Nanobody changes at the surface of toxin CcdB

The target is toxin CcdB from Alphaproteobacteria: MAVFSVHRIRQTAQRVVVLQYPGLDTGPALMVAPLYPAEAKLELEVVTPRVEIGGEAFLVATHLMAAVHRGDLGAAETSLAAYEYPIAKAINRLFFGI

The starting binder is a nanobody of 121 residues: QVQLVESGGGLVQAGGSLRLSCAASGYISSIIIMGWFRQAPGKEREGVAAMIGNGIITLYADSVKGRFTISRDKGKNTVYLQMDSLKPEDTATYYCAALVAVSRGSRSKQWGQGTQVTVSS

Predicted structure:
């Protein structure tokens, strides 16, 4: 399971992106951010970067990051590695306040 | 319920190097981001470097790029800041910080006590 991989939560089908490298020292839980269809009312400056999956626009809700168990994730559907820069910028805003 | 303990600060001449360590303990599986801030006397605390998880994403302040490197021990919950080519303007108290998930989307930033770095000319 790779950083920036997109999965669905098995129980809800909610799309999430993995933001934590699933290697050593993470235990059974992974840090993920939910993906929502892009809507103006959900968009926050910088912290909800816009991405495309299958020609549809989604928001990466980094401010709603949460731990999920590895077993709650379905198979990887795609990767958002191409969006590393805007996702890192969002995390920079959350952590450093810039 | 994460504790952060910094070490490795000290006095060094300009052009020298130091390595800071930050050991995390407690509920470490909740850590989203670890990183370093610094605060010089009379100035606001500023971000220096950060990493997500095991270091796939690293971020640096422009003033330290190419001179400072953030890293992490494999299998341990210790983050390092390697500081090379130190300048007097790098003099500050350096704080380890962690962004921690607490519950239901809540997040908290946890701070260490700080370690002093003094760079003499």
């Amino acid at each position: 399971m790779a950083v920036f991989s997109v999965h669905r939560i098995r129980q809800t089908a909610q799309r999430v992106v993995v933001l934590q490298y699933p290697g050593l020292d993470t235990g059974p839980a992974l840090m993920v951010a939910p993906l929502y269809p892009a809507e103006a009312k959900l968009e926050l400056e910088v912290v909800t970067p816009r991405v495309e999956i299958g020609g549809e626009a989604f928001l990466v809700a980094t401010h709603l990051m949460a731990a999920v168990h590895r077993g709650d994730l379905g198979a990887a559907e795609t990767s958002l590695a191409a969006y590393e820069y805007p996702i890192a910028k969002a995390i920079n805003r959350l952590f450093f306040g810039i | 319920q994460v504790q952060l303990v910094e070490s490795g600060g000290g006095l060094v001449q300009a052009g020298g190097s130091l390595r800071l360590s930050c050991a995390a303990s407690g509920y470490i599986s909740s850590i989203i981001i670890m990183g370093w801030f610094r605060q010089a006397p009379g100035k606001e605390r500023e971000g220096v470097a950060a990493m997500i998880g095991n270091g796939i994403i690293t971020l640096y302040a422009d003033s330290v790029k190419g001179r400072f490197t953030i890293s992490r021990d494999k299998g341990k919950n210790t983050v390092y800041l390697q500081m090379d080519s130190l300048k007097p303007e790098d003099t500050a108290t350096y704080y380890c910080a962690a962004l921690v998930a607490v519950s239901r989307g809540s997040r908290s930033k946890q701070w260490g006590q700080g370690t002093q770095v003094t760079v003499s000319s």

The site combines a target helix carrying Ile91, Asn92, Phe95 and Phe96 with loops carrying Tyr21, His63 and Met65. At the start, binder Ile33, Phe37, Ala50, Ala97 and Leu99 gather around target Phe95, and binder Lys109 hydrogen-bonds to its backbone. Residues are numbered sequentially along each chain, without antibody numbering.

All structures and binding effects here are computed rather than measured, with a model's score judging each interface. Each candidate is compared with the parent sequence, the best design up to that point.

What happens when binder Gly53, a CDR2 residue that grazes target Gln20, changes to Ile? The change is predicted to improve binding. Ile53 makes no steady target contact, but its neighbours gain some: binder Ile52 with target Leu19, Asn54 with Gln20 and Ile56 with Phe4. Replacing a flexible glycine may settle the loop into a useful shape. Ile53 is carried forward.

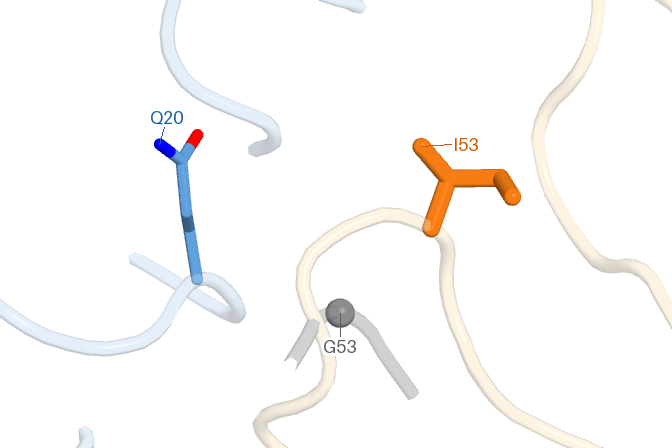
Gly53 to Ile near target Gln20, with the old side chain gray, the new one orange and target residues blue. Dashes in these pictures mark polar contacts in a single prediction; the text counts only contacts that most of the models share.

What about Gly55 to Ser, where the CDR2 glycine lightly brushes target Tyr21? This candidate is inferior by the score. It cannot be placed reliably on the target, so there are no contacts to explain the result. The parent sequence keeps Gly55.

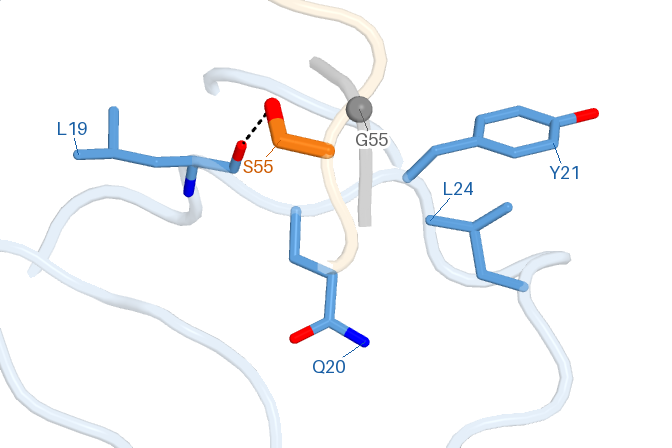
Gly55 to Ser, with target Leu19, Gln20, Tyr21 and Leu24.

In CDR3, binder Gly105 has no steady contact with the target. How does Gly105 to Thr fare? It is predicted to improve binding greatly. Thr105 rests against target Leu64, while binder Arg107 loses a hydrogen bond to the backbone of target His63. Threonine probably offers the leucine a small nonpolar surface, and its branched side chain may also restrain the loop. Thr105 is carried forward.

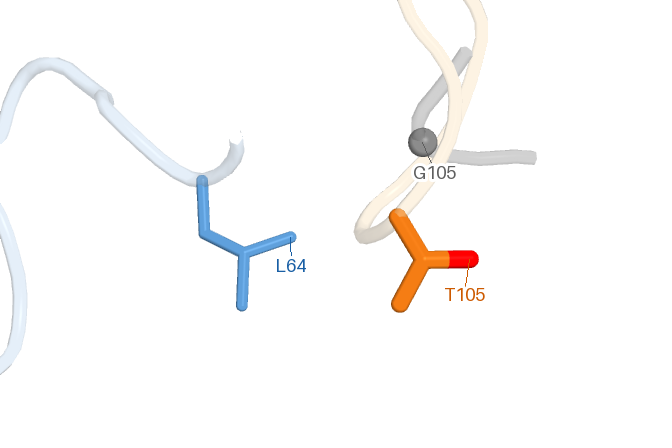
Gly105 to Thr beside target Leu64.

Binder Ile57 in CDR2 lies against target Phe4 and Ala88. What follows from Ile57 to Arg? The candidate is far inferior by the score. Arg57 forms a salt bridge with target Glu84, but the isoleucine's contacts disappear, as do those of binder Ile56 with Gln20 and Leu59 with Ala88. An exposed charge pair apparently cannot repay the lost hydrophobic packing. Ile57 stays.

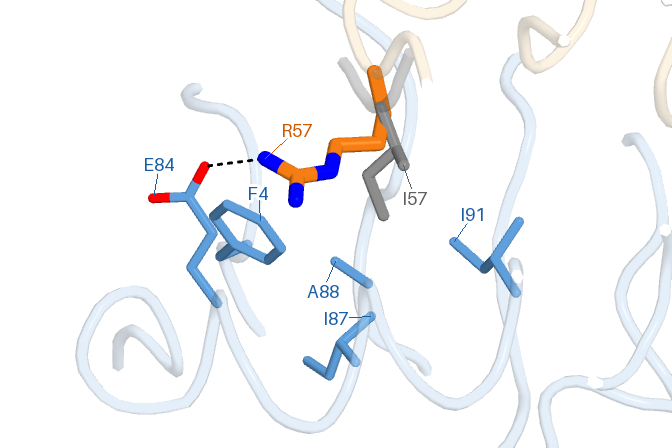
Ile57 to Arg, with target Phe4, Glu84, Ala88 and Ile91.

How do Ile52 to Val and Gly55 to Ser behave together? In the parent sequence, Ile52 touches target Leu19, Met31 and Ile91, and Gly55 skims Leu19, Gln20 and Tyr21. The pair is predicted to improve binding. Val52 keeps Met31 and Ile91 but releases Leu19, which Ser55 now touches and engages through a backbone hydrogen bond. Binder Ile57 gains Leu19 and Ile91, while Ala97 loses Phe95. The shorter valine may make room for this arrangement. Serine alone did worse earlier, but that parent also lacked Thr105, so neither change can take the credit. Both are carried forward.

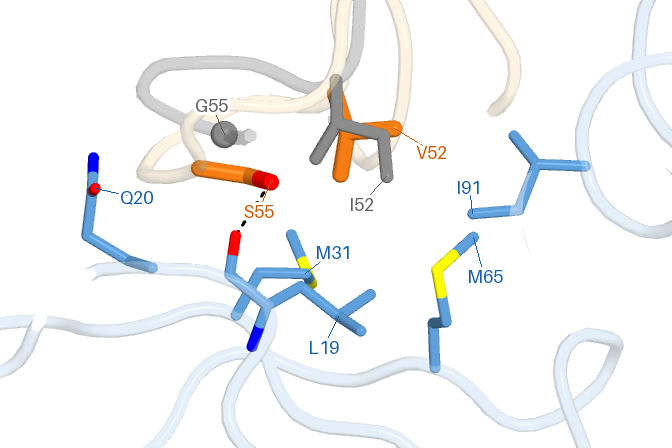
Ile52 to Val and Gly55 to Ser, with target Leu19, Gln20, Met31 and Ile91.

In CDR3, Ala98 just reaches target Phe95, and Leu99 sits against Leu94 and Phe95. What is the effect of Ala98 to Val with Leu99 to Phe? Together they are predicted to impair binding. Both larger side chains have the same partners as before, so the contacts do not explain the decline or show which change causes it. Neither is kept.

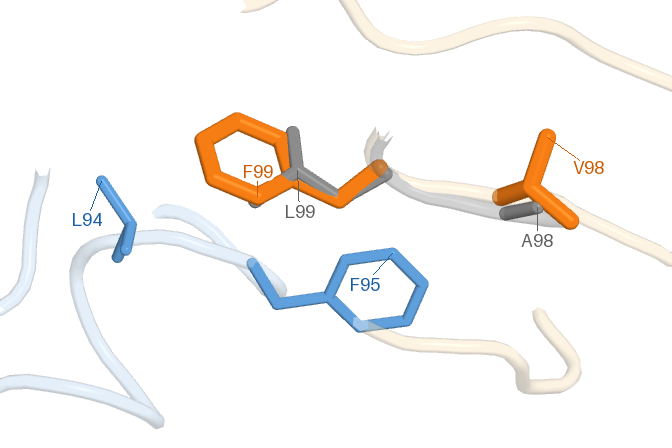
Ala98 to Val and Leu99 to Phe, with target Leu94 and Phe95.

Binder Leu59 in CDR2 meets the target helix at Ile91, Asn92 and Phe96. How does Leu59 to His compare? By the score it is far inferior. His59 hydrogen-bonds to Asn92 and still touches Phe96, but loses Ile91. Binder Ala97 regains Phe95 and Arg107 regains its bond to His63, whereas Ser55 loses its packing with Leu19, and Ile56 loses both Gln20 and a backbone hydrogen bond with Leu19. The polar ring probably fits this largely nonpolar patch poorly and shifts CDR2. Leu59 stays.

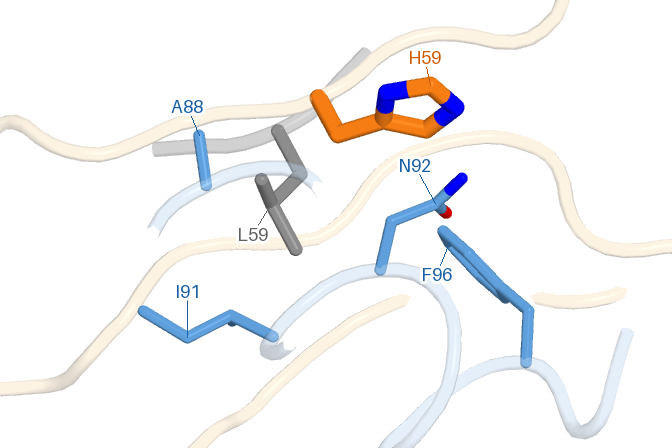
Leu59 to His, with target Ile91, Asn92 and Phe96.

Binder Asn54 in CDR2 shares a backbone-to-backbone hydrogen bond with Met31, on a target strand. What does Asn54 to Gly do? It is predicted to impair binding severely. Gly54 only grazes target Gln20 and Thr26, the Met31 bond is gone, and binder Ile56 loses its hold on Leu19 and Gln20. Even a bond between backbones can depend on a side chain, and asparagine may favor the loop shape that permits this one. The change is dropped.

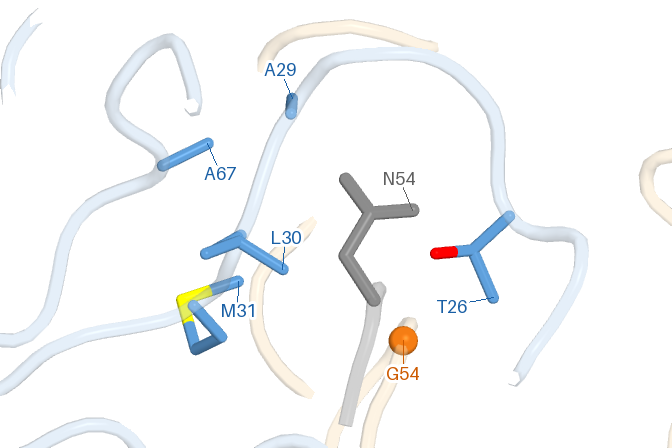
Asn54 to Gly, with target Thr26, Ala29, Leu30 and Met31.

What comes of Leu59 to Ser, at the binder position facing target Ile91, Asn92 and Phe96? The candidate is far inferior by the score, and its position on the target is uncertain. A small polar side chain would plausibly leave bare the helix surface that leucine covers, though no contacts are available to confirm this. Leucine is retained.

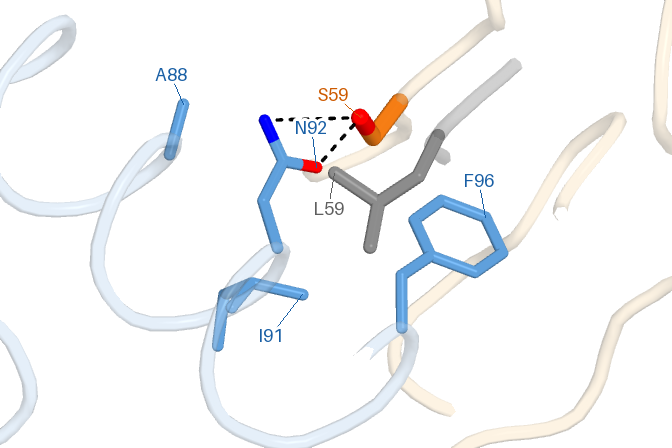
Leu59 to Ser, with target Ala88, Ile91, Asn92 and Phe96.

Binder Lys109 in CDR3 lies along target Phe95 and hydrogen-bonds to its backbone. What is the result of Lys109 to Gln? A large loss of binding is predicted. Gln109 keeps the hydrogen bond but not the packing; binder Val52 also loses Met31, and Ile56 loses its backbone bond with Leu19. Lysine's longer carbon chain may matter, and its positive charge may suit the carbonyls near the end of the helix. Lys109 remains.

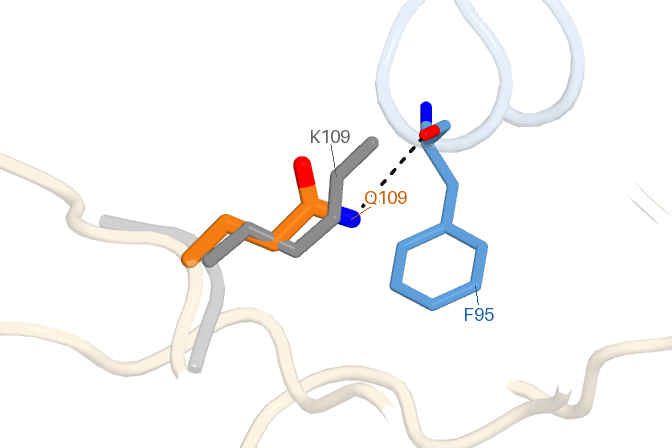
Lys109 to Gln beside target Phe95.

What happens with Asn54 to Met, replacing the residue whose backbone pairs with target Met31? This is predicted to impair binding greatly. Met54 reaches target Ala29 and Ala67, and binder Ile56 gains Leu24. However, the Met31 bond and the Ile56 contacts with Leu19 and Gln20 vanish, just as they do with glycine. That shared loss suggests that asparagine supports the loop's alignment in a way extra nonpolar contact cannot replace. Asn54 stays.

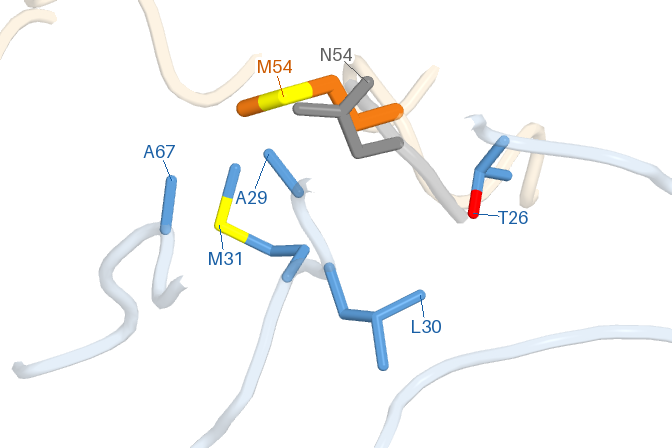
Asn54 to Met, with target Ala29, Met31 and Ala67.

Binder Arg107 in CDR3 touches target Leu64 and hydrogen-bonds to the Met65 backbone, while Leu59 covers Ile91, Asn92 and Phe96. How does Leu59 to Tyr fare with Arg107 to Met? The score puts this candidate far below the parent sequence, and no dependable binding arrangement emerges. Tyrosine may crowd the helix, and methionine lacks arginine's side-chain hydrogen-bond donors, but the two effects cannot be separated. Both changes are discarded.

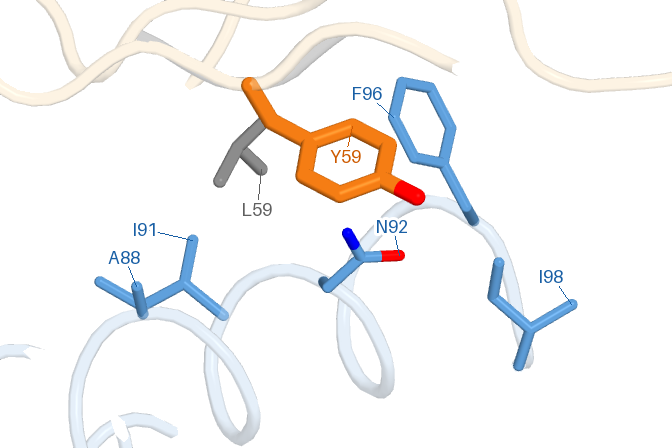
Leu59 to Tyr, with the variant laid onto the parent's pose beside target Ile91, Asn92 and Phe96.

Binder Val52 contacts target Met31 and Ile91, and Ile53 lightly touches Met31. What follows from Val52 to Ala with Ile53 to Val? Predicted binding falls sharply, and the model cannot settle on a placement. Trimming both side chains might leave a gap at the interface or loosen CDR2, with either change potentially responsible. The parent sequence stands.

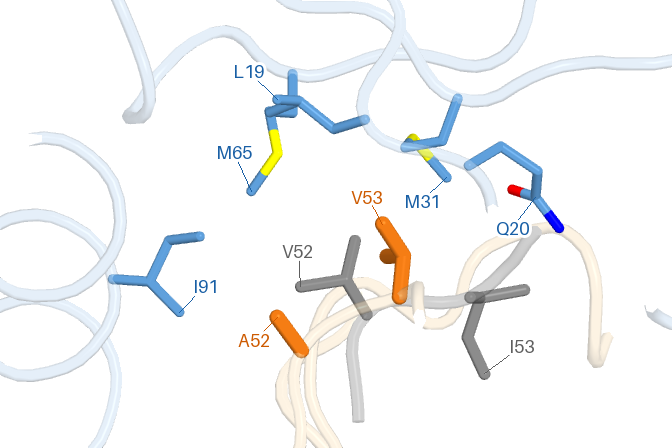
Val52 to Ala and Ile53 to Val, with target Leu19, Met31 and Ile91.

Binder Ile57 now sits among target Phe4, Leu19 and Ile91. What does Ile57 to Phe bring? The candidate is inferior by the score. Phe57 keeps all of these partners and adds Ile87 and Ala88, but binder Ser55 loses its packing with Leu19 and Ile56 loses Gln20. The ring seems to suit the hydrophobic patch chemically while being bulky enough to displace its neighbours. Ile57 is kept.

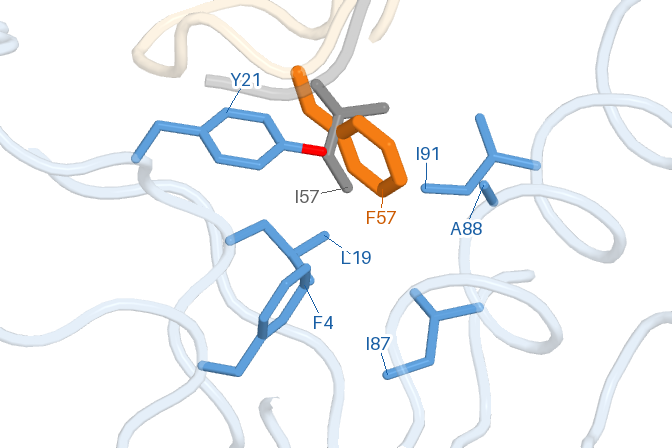
Ile57 to Phe, with target Phe4, Leu19, Ile87, Ala88 and Ile91.

In CDR1, binder Ile33 bridges target Met65 and Phe95. What happens when Ile33 to His accompanies Leu59 to Val, at the contact with Ile91, Asn92 and Phe96? The pair is predicted to impair binding severely, and no trustworthy complex is obtained. Histidine would put a polar ring between nonpolar partners, and valine might fall short of the helix, but neither is tested alone. Neither is carried forward.

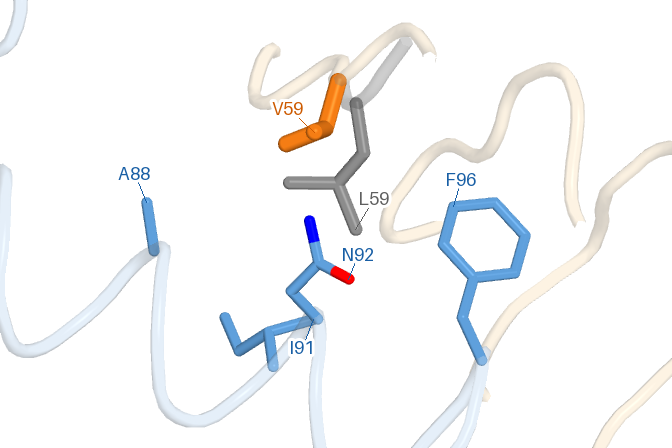
Leu59 to Val, with the variant laid onto the parent's pose beside target Ile91, Asn92 and Phe96.

Binder Ser55 touches target Leu19 and hydrogen-bonds to its backbone. How does Ser55 to Ile turn out? It is far inferior by the score, with its placement on the target unresolved. Isoleucine has no hydroxyl and needs more room, so lost hydrogen bonding and crowding are both plausible causes. Ser55 stays.

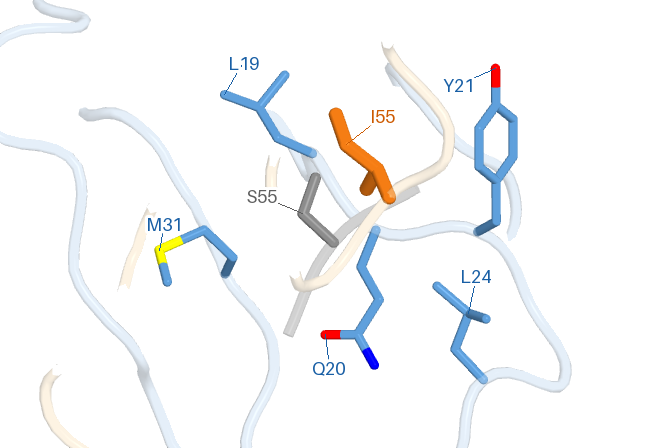
Ser55 to Ile, with target Leu19, Gln20, Tyr21 and Met31.

Binder Ile56 in CDR2 leans on target Gln20 and shares a backbone hydrogen bond with Leu19. What is the effect of Ile56 to Thr? It is predicted to improve binding. Thr56 touches Gln20 and Tyr21 and hydrogen-bonds to the Tyr21 backbone. The former bond with Leu19 is lost, as is the packing of Ser55 against that residue. Threonine keeps a branched shape while adding a hydroxyl, which probably suits the exposed backbone of this target loop. Thr56 is carried forward.

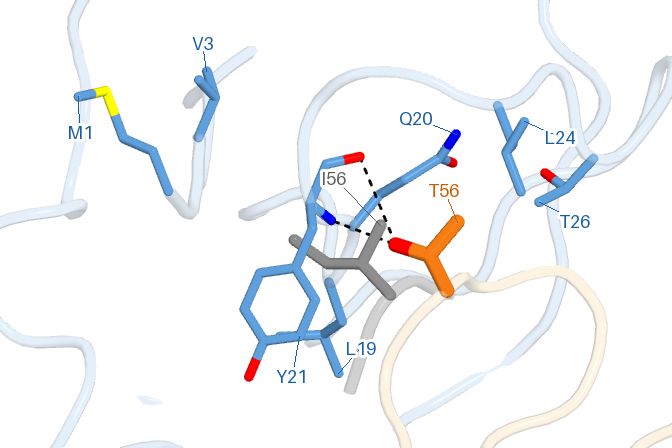
Ile56 to Thr, with target Leu19, Gln20 and Tyr21.

That candidate is the best overall, far superior to the start by the score and with a confidently predicted interface. It combines Ile52 to Val, Gly53 to Ile, Gly55 to Ser, Ile56 to Thr and Gly105 to Thr: QVQLVESGGGLVQAGGSLRLSCAASGYISSIIIMGWFRQAPGKEREGVAAMVINSTITLYADSVKGRFTISRDKGKNTVYLQMDSLKPEDTATYYCAALVAVSRTSRSKQWGQGTQVTVSS

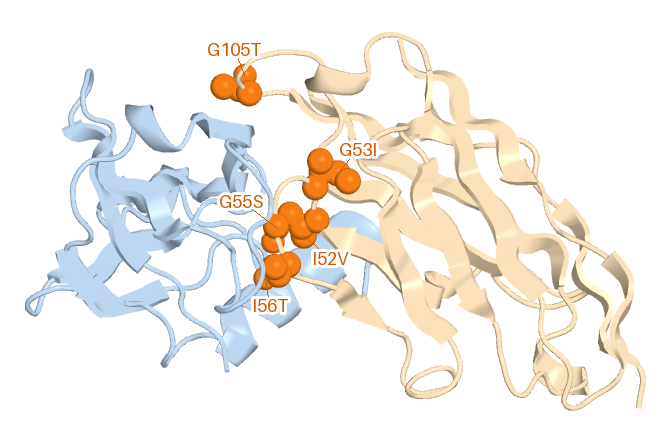
The final complex, with the target pale blue, the binder pale orange and side chains that differ from the start as orange spheres.

The predictions favor a binder that covers the target's hydrophobic surface with well-fitted nonpolar side chains. Binder Ile33, Phe37, Ala50 and Leu99 surround target Phe95, with Lys109 supplying both packing and a backbone hydrogen bond. Leu59 covers Ile91, Asn92 and Phe96, Ile57 meets Phe4, Leu19, Tyr21 and Ile91, and Ile32 and Val52 rest on Met31.

Along exposed target backbone, the predictions favor polar residues: binder Asn54 at Met31, Ser55 at Leu19, Thr56 at Tyr21 and Arg107 at Leu64 and Met65. Branched residues are preferred to glycine at binder position 105, where threonine touches Leu64, and at 53, where isoleucine seems to act through loop shape.

They argue against a charged or aromatic residue at 57, polar replacements at 59, glycine or methionine at 54, a bulky nonpolar residue at 55 and glutamine at 109. A new salt bridge, hydrogen bond or hydrophobic contact is not expected to help if it costs CDR2 its fit against the target.